# Mutating a nanobody against Yersinia LafD

The target, putative flagellar protein LafD from Yersinia: MSGLALIEQLNSDLSDVAEQRNWDRMPMINSHIDKLVAFLRQQYSVPPAVEQAMQQLQSRYQLVYQEALLHQMQLKESIAQLRQDQPGVAAYAAMAISAYQDMAQEEGRR

The starting nanobody, numbered sequentially along its chain: EVQLVESGGGLVQPGGSLRLSCAASGFTISRYSMAWFRQAPGKEREFVAESKNVDTTEYGASVVGRFTMSRDDSKNTVYLQMNSLRAEDTAVYYCAAAPSGDIFTYDRYWGQGTLVTVSS

All structures and binding outcomes here are computed predictions, and none has been measured.

## Leucine in place of Ser100

Think of leucine in place of Ser100, in the binder's CDR3, as a predicted upgrade to binding. The serine has no steady partner and the leucine only grazes target Arg41, so the contacts hardly explain the gain. This candidate becomes the running best.

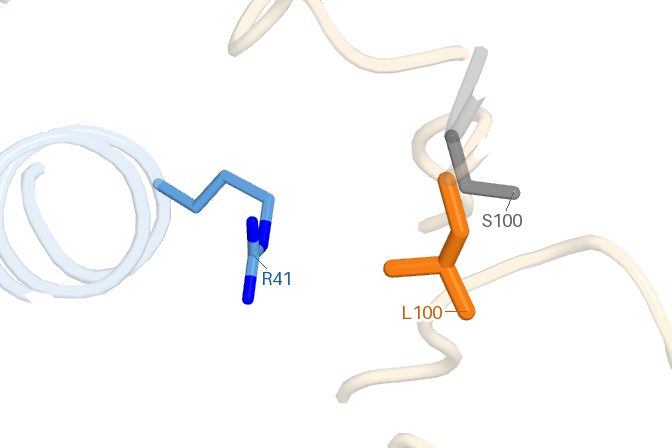
Leucine in place of Ser100 near target Arg41, with the old side chain gray, the new one orange and target residues blue. These views use one predicted model apiece and draw its polar contacts as dashes; some don't hold up in repeat predictions, and the text doesn't count them.

## Asparagine in place of Phe104

Next to the running best, the candidate with asparagine in place of Phe104 is predicted to bind far worse. This CDR3 ring rests against Ile33, Met54, Leu57, Gln58 and Tyr61 on the target's helices. A small amide probably cannot cover such a greasy patch, and no reliable complex emerges. Phe104 stays.

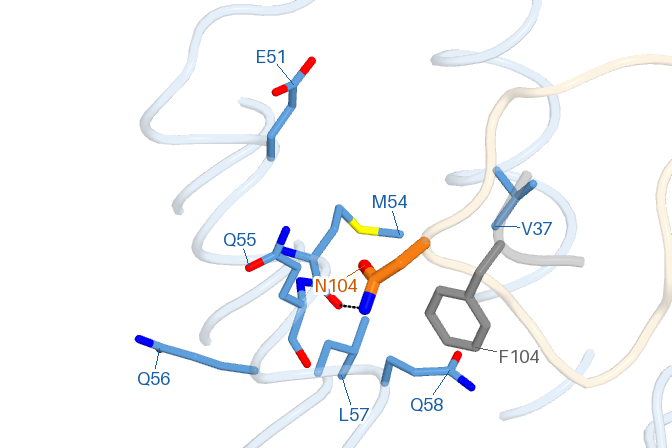
Asparagine in place of Phe104, with target Met54, Leu57 and Gln58.

## Phenylalanine in place of Tyr106, leucine in place of Arg108

With phenylalanine in place of Tyr106 and leucine in place of Arg108, both in CDR3, modelled binding suffers badly. The tyrosine lies against target Val37, Leu40, Arg41, Val46 and Met54, while the arginine hydrogen-bonds to the target backbone at Arg41, Gln43 and Tyr44. Leucine's side chain cannot make those bonds, though the missing tyrosine hydroxyl may matter too. The candidate has no convincing placement and is dropped.

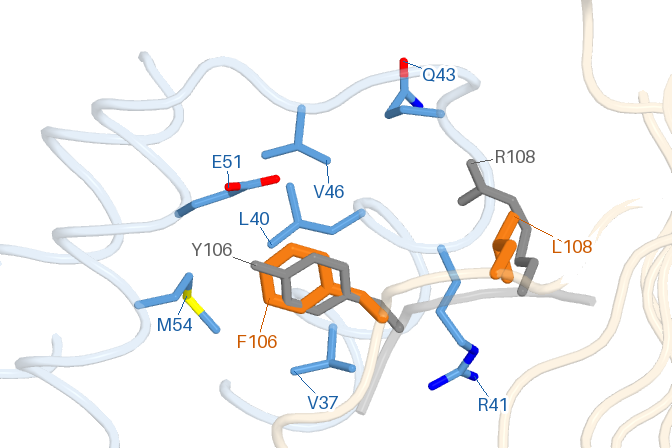
Phenylalanine in place of Tyr106 and leucine in place of Arg108, with target Leu40, Arg41 and Gln43.

## Leucine in place of Thr105

The candidate with leucine in place of Thr105 looks, in the prediction, like a far worse binder than the running best. This CDR3 threonine only brushes target Val37 and Arg41, so its contacts do not explain why the mutant finds no dependable pose. It may help shape the loop between Phe104 and Tyr106, and it is retained.

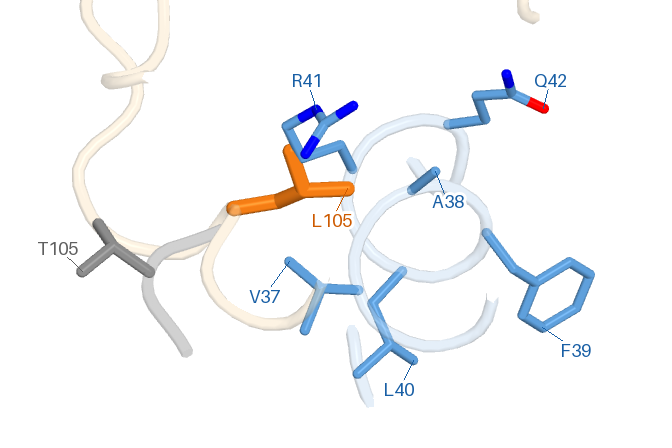
Leucine in place of Thr105, laid onto the earlier design's pose near target Val37 and Arg41.

## Tryptophan in place of Phe104, isoleucine in place of Thr105

Relative to the running best, tryptophan in place of Phe104 with isoleucine in place of Thr105 seems to disfavor the modelled complex. Tryptophan covers the same target residues as phenylalanine, and Ile105 makes a backbone hydrogen bond to target Arg41, but binder Ile103 loses its packing against target Ile33 and Tyr61. The added bulk may displace that neighbor, though either mutation could be responsible. Neither is kept.

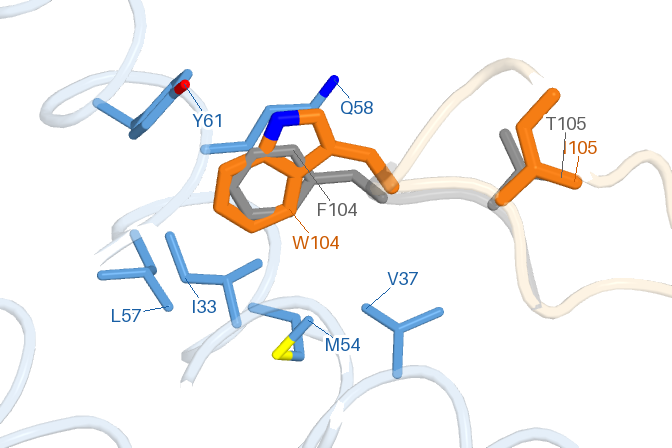
Tryptophan in place of Phe104 and isoleucine in place of Thr105, with target Ile33, Met54 and Tyr61.

## Tyrosine in place of Arg108

Think of tyrosine in place of Arg108 as a large downgrade to predicted binding. Arginine's flexible chain ends in a group that can donate hydrogen bonds to the target backbone at Arg41, Gln43 and Tyr44 together. A rigid phenol presumably cannot match that, and no trustworthy pose results. Arg108 remains.

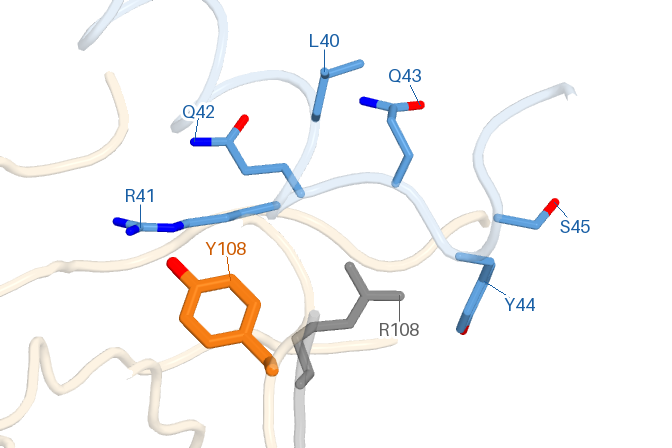
Tyrosine in place of Arg108, with target Arg41, Gln43 and Tyr44.

## Leucine in place of Ile103

Next to the running best, the candidate with leucine in place of Ile103 is expected to bind better. The CDR3 isoleucine meets target Ile33 and Tyr61; leucine keeps both and also reaches Asn30 and Asp34. The two are isomers, so the benefit probably comes from shape, with the branch farther from the backbone. Leu103 is carried forward.

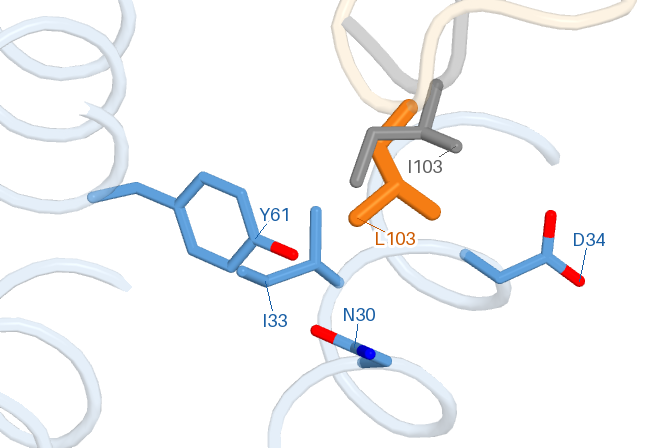
Leucine in place of Ile103, with target Asn30, Ile33, Asp34 and Tyr61.

## Threonine in place of both Ser33 and Arg108

With threonine in place of both Ser33 and Arg108, computed binding suffers severely. Binder Ser33, in CDR1, and Arg108 both lean on target Arg41, and the arginine also bonds to the backbone there and at Gln43. Threonine is probably too short to stand in for arginine, but the CDR1 mutation could contribute. The candidate cannot be placed with confidence and is set aside.

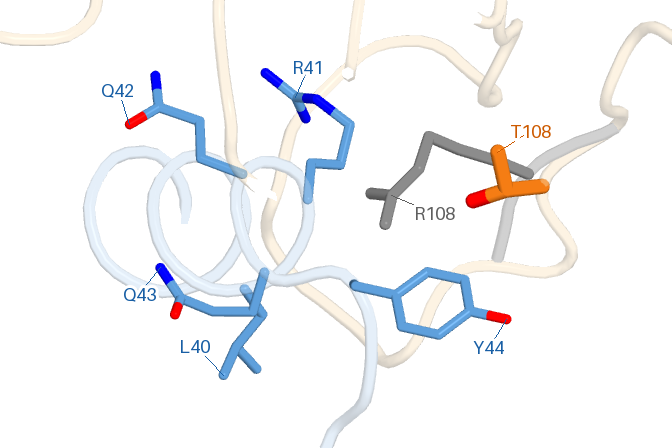
Threonine in place of Arg108, laid onto the earlier design's pose near target Arg41 and Gln43.

## Serine in place of Gly101, glutamine in place of Leu103

The candidate with serine in place of Gly101 and glutamine in place of Leu103 looks like a better binder than the running best, as modelled. Gln103 hydrogen-bonds to target Asn30 and Asp34 and still touches Ile33, while CDR3 position 101 has no steady contact before or after.

Elsewhere, binder Lys52 loses a salt bridge to target Asp34, binder Tyr106 leaves target Val37, and binder Asp107 nears the like charge of target Glu51. This comparison alone cannot divide the credit, and both mutations go forward.

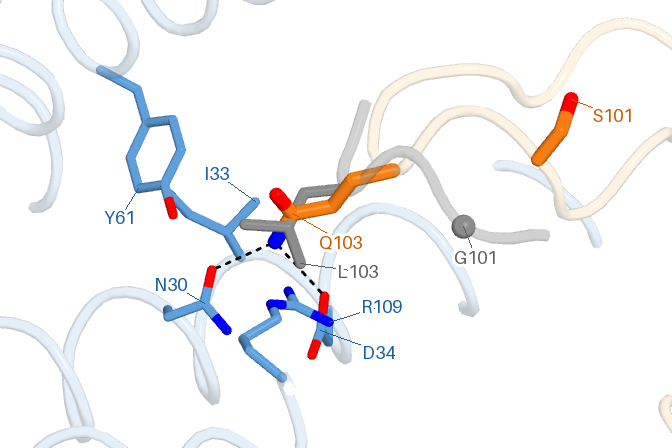
Glutamine in place of Leu103 and serine in place of Gly101, with target Asn30, Ile33 and Asp34.

## Leucine in place of Gln103

Relative to the running best, leucine in place of Gln103 seems to leave predicted complex formation about the same. The hydrogen bonds give way to packing against target Asn30, Ile33, Asp34 and Tyr61. Binder Lys52 regains its salt bridge, and binder Ser33 its contact with target Arg41.

Since either residue serves at 103, Ser101 probably accounts for the previous gain, perhaps by restraining the loop. The running best keeps Gln103.

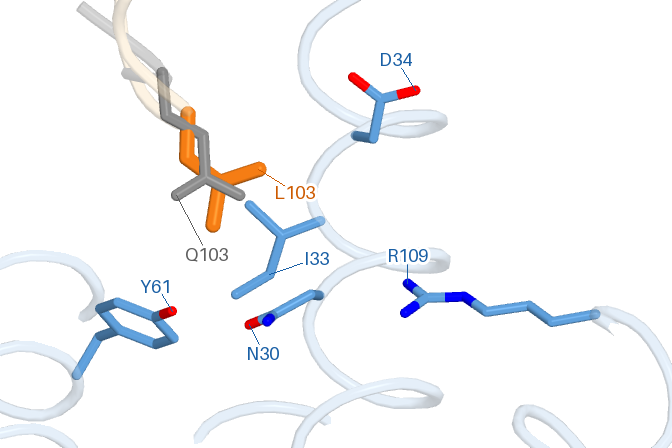
Leucine in place of Gln103, with target Asn30, Ile33, Asp34 and Tyr61.

## Glycine in place of Asp102, alanine in place of Gln103

Think of glycine in place of Asp102 plus alanine in place of Gln103 as a steep downgrade to computed binding. Position 102 loses its light touch on target Gln58, and Ala103 meets target Arg110 instead of Asn30, Ile33 and Asp34. A shorter reach, a floppier CDR3 or both could be the cause. The pair is discarded.

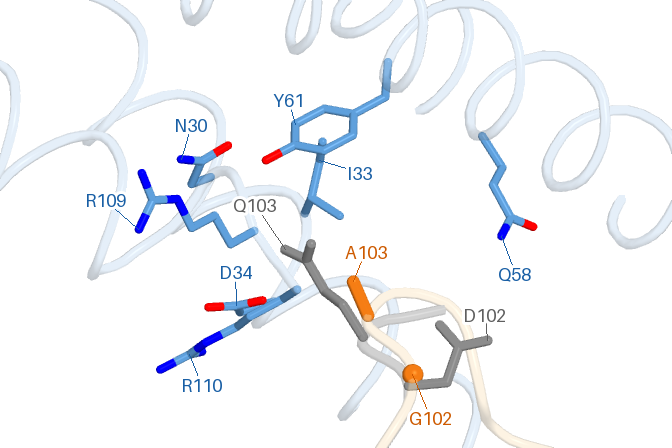
Alanine in place of Gln103 and glycine in place of Asp102, with target Asn30, Asp34, Gln58 and Arg110.

## Valine in place of Glu50

Next to the running best, the candidate with valine in place of Glu50 is predicted to bind far worse. This CDR2 glutamate forms a salt bridge with target Arg41 and a hydrogen bond with Gln42, whereas valine merely skims Gln42. Binder Phe37 also loses target Gln43, and Gln103 its bond to target Asn30. New backbone hydrogen bonds involving binder Pro99, Thr105 and Arg108 apparently cannot replace the charge pair, so Glu50 stays.

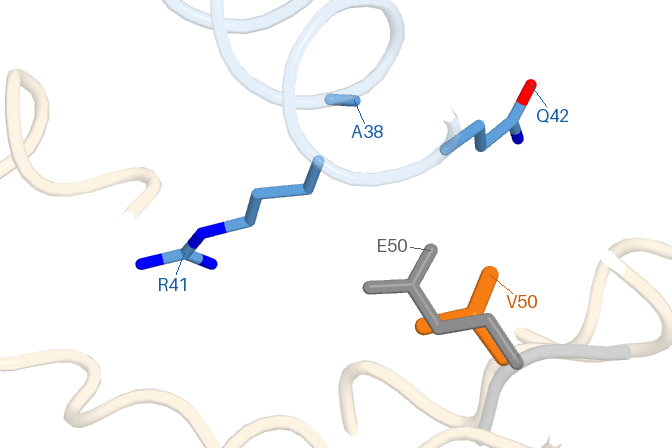
Valine in place of Glu50, with target Ala38, Arg41 and Gln42.

## Glutamine in place of both Ala98 and Arg108

With glutamine in place of both Ala98 and Arg108, expected binding suffers heavily. In CDR3, Gln98 keeps alanine's packing against target Arg41 and adds a hydrogen bond. Gln108 still bonds to that residue's backbone but no longer reaches target Gln43. Binder Phe37 loses Gln43 too, and binder Glu50 its bond to target Gln42. The hold on this stretch appears to loosen, and neither mutation is adopted.

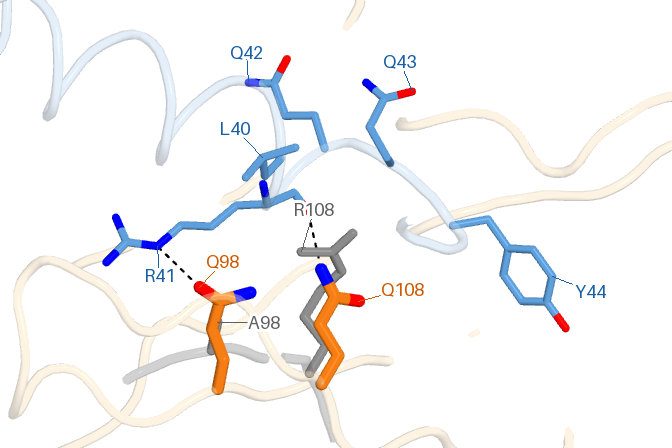
Glutamine in place of both Arg108 and Ala98, with target Arg41, Gln42 and Gln43.

## Glutamate in place of Arg108

The candidate with glutamate in place of Arg108 looks, by computation, like a far worse binder than the running best. A carboxylate cannot donate hydrogen bonds to the backbone carbonyls of target Arg41 and Gln43. No credible pose appears, which suggests that those bonds matter more here than offering Arg41 an opposite charge. Arg108 is kept.

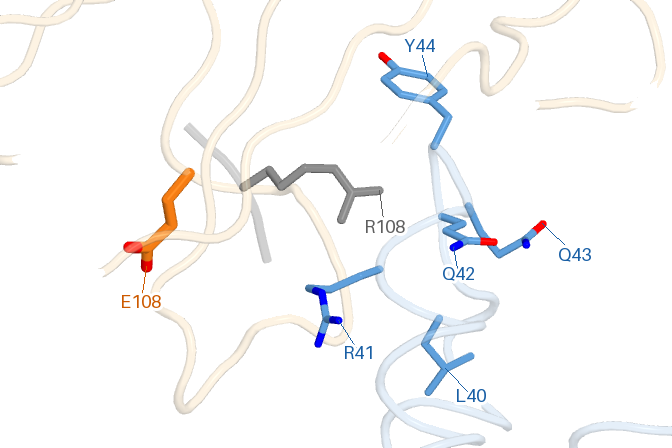
Glutamate in place of Arg108, laid onto the earlier design's pose near target Arg41 and Gln43.

## Leucine in place of Asp102

Relative to the running best, leucine in place of Asp102 seems to disfavor complex formation in the model. Aspartate just reaches target Gln58, while leucine finds no steady partner, although binder Ser33 and Tyr106 regain target Arg41 and Val37 respectively. The contacts do not explain the loss; perhaps this position prefers a polar group. Leucine is not taken up.

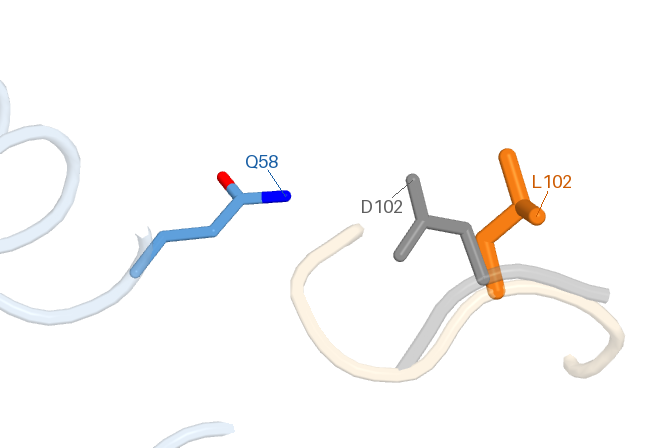
Leucine in place of Asp102, with target Gln58.

## Isoleucine in place of Lys52, asparagine in place of Asp102

Think of isoleucine in place of Lys52 with asparagine in place of Asp102 as a predicted upgrade to binding. The CDR2 lysine holds a positive charge near target Arg41, which the neutral isoleucine only brushes, and binder Ser33 settles against that arginine again. Asn102 grazes target Gln58 as aspartate does. Relief of repulsion is plausible, but neither mutation is tested alone. Both are carried forward.

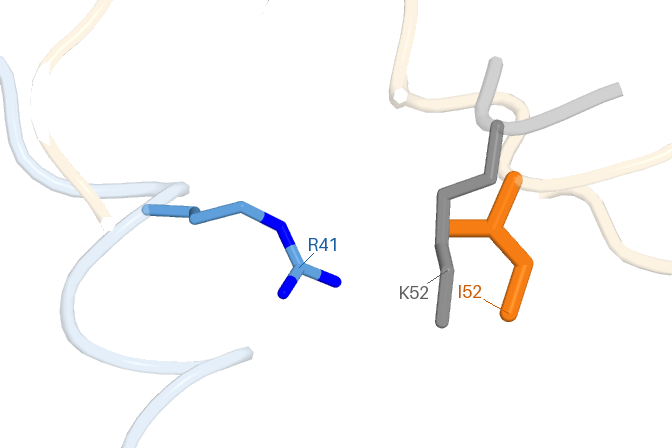
Isoleucine in place of Lys52, with target Arg41.

## Serine in place of Phe104

Next to the running best, the candidate with serine in place of Phe104 is computed to bind far worse. As with asparagine, no reliable complex is found, probably because a small polar side chain leaves the patch around target Ile33, Met54, Leu57 and Tyr61 uncovered. Phe104 remains.

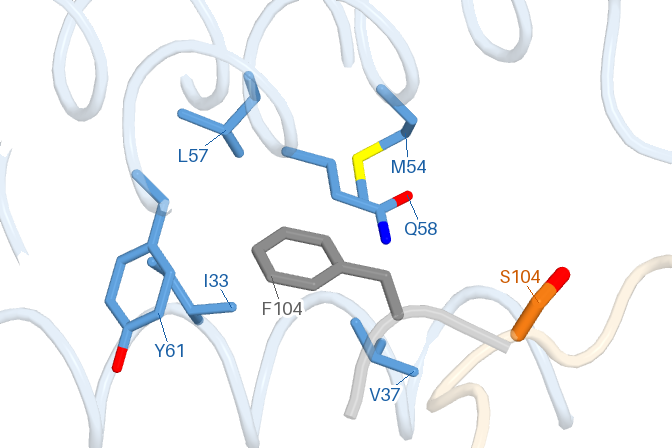
Serine in place of Phe104, laid onto the earlier design's pose near target Ile33, Met54, Leu57 and Tyr61.

## What LafD wants from a binder

The overall best design carries Ile52, Leu100, Ser101, Asn102 and Gln103. It is predicted to bind far better than the start, with a confidently modelled interface.

Its sequence: EVQLVESGGGLVQPGGSLRLSCAASGFTISRYSMAWFRQAPGKEREFVAESINVDTTEYGASVVGRFTMSRDDSKNTVYLQMNSLRAEDTAVYYCAAAPLSNQFTYDRYWGQGTLVTVSS

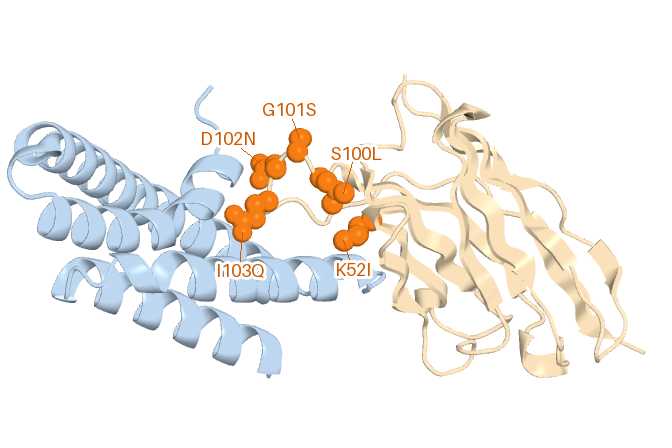
The final complex, with the target pale blue, the binder pale orange and the side chains that differ from the start as orange spheres.

The predictions favor aromatic CDR3 side chains on the target's hydrophobic surface: Phe104 against Ile33, Met54, Leu57 and Tyr61, and Tyr106 against Leu40, Val46 and Met54. Around target Arg41, they favor an acid at binder position 50 for the salt bridge, arginine at 108 for the backbone, and possibly a neutral residue at 52. Framework Phe37, Arg45, Phe47 and Trp110 cover target Gln42 to Tyr44, and binder Glu58 bonds to Gln42, though no candidate tests these positions.

The room for predicted gains lies beside that core. Binder position 103 takes either leucine for packing or glutamine for hydrogen bonds, and Leu100 and probably Ser101 help with little or no direct contact. The predictions argue against small polar residues at 104, replacing Glu50 or Arg108, leucine at 102 or 105, and trimming 102 and 103 together.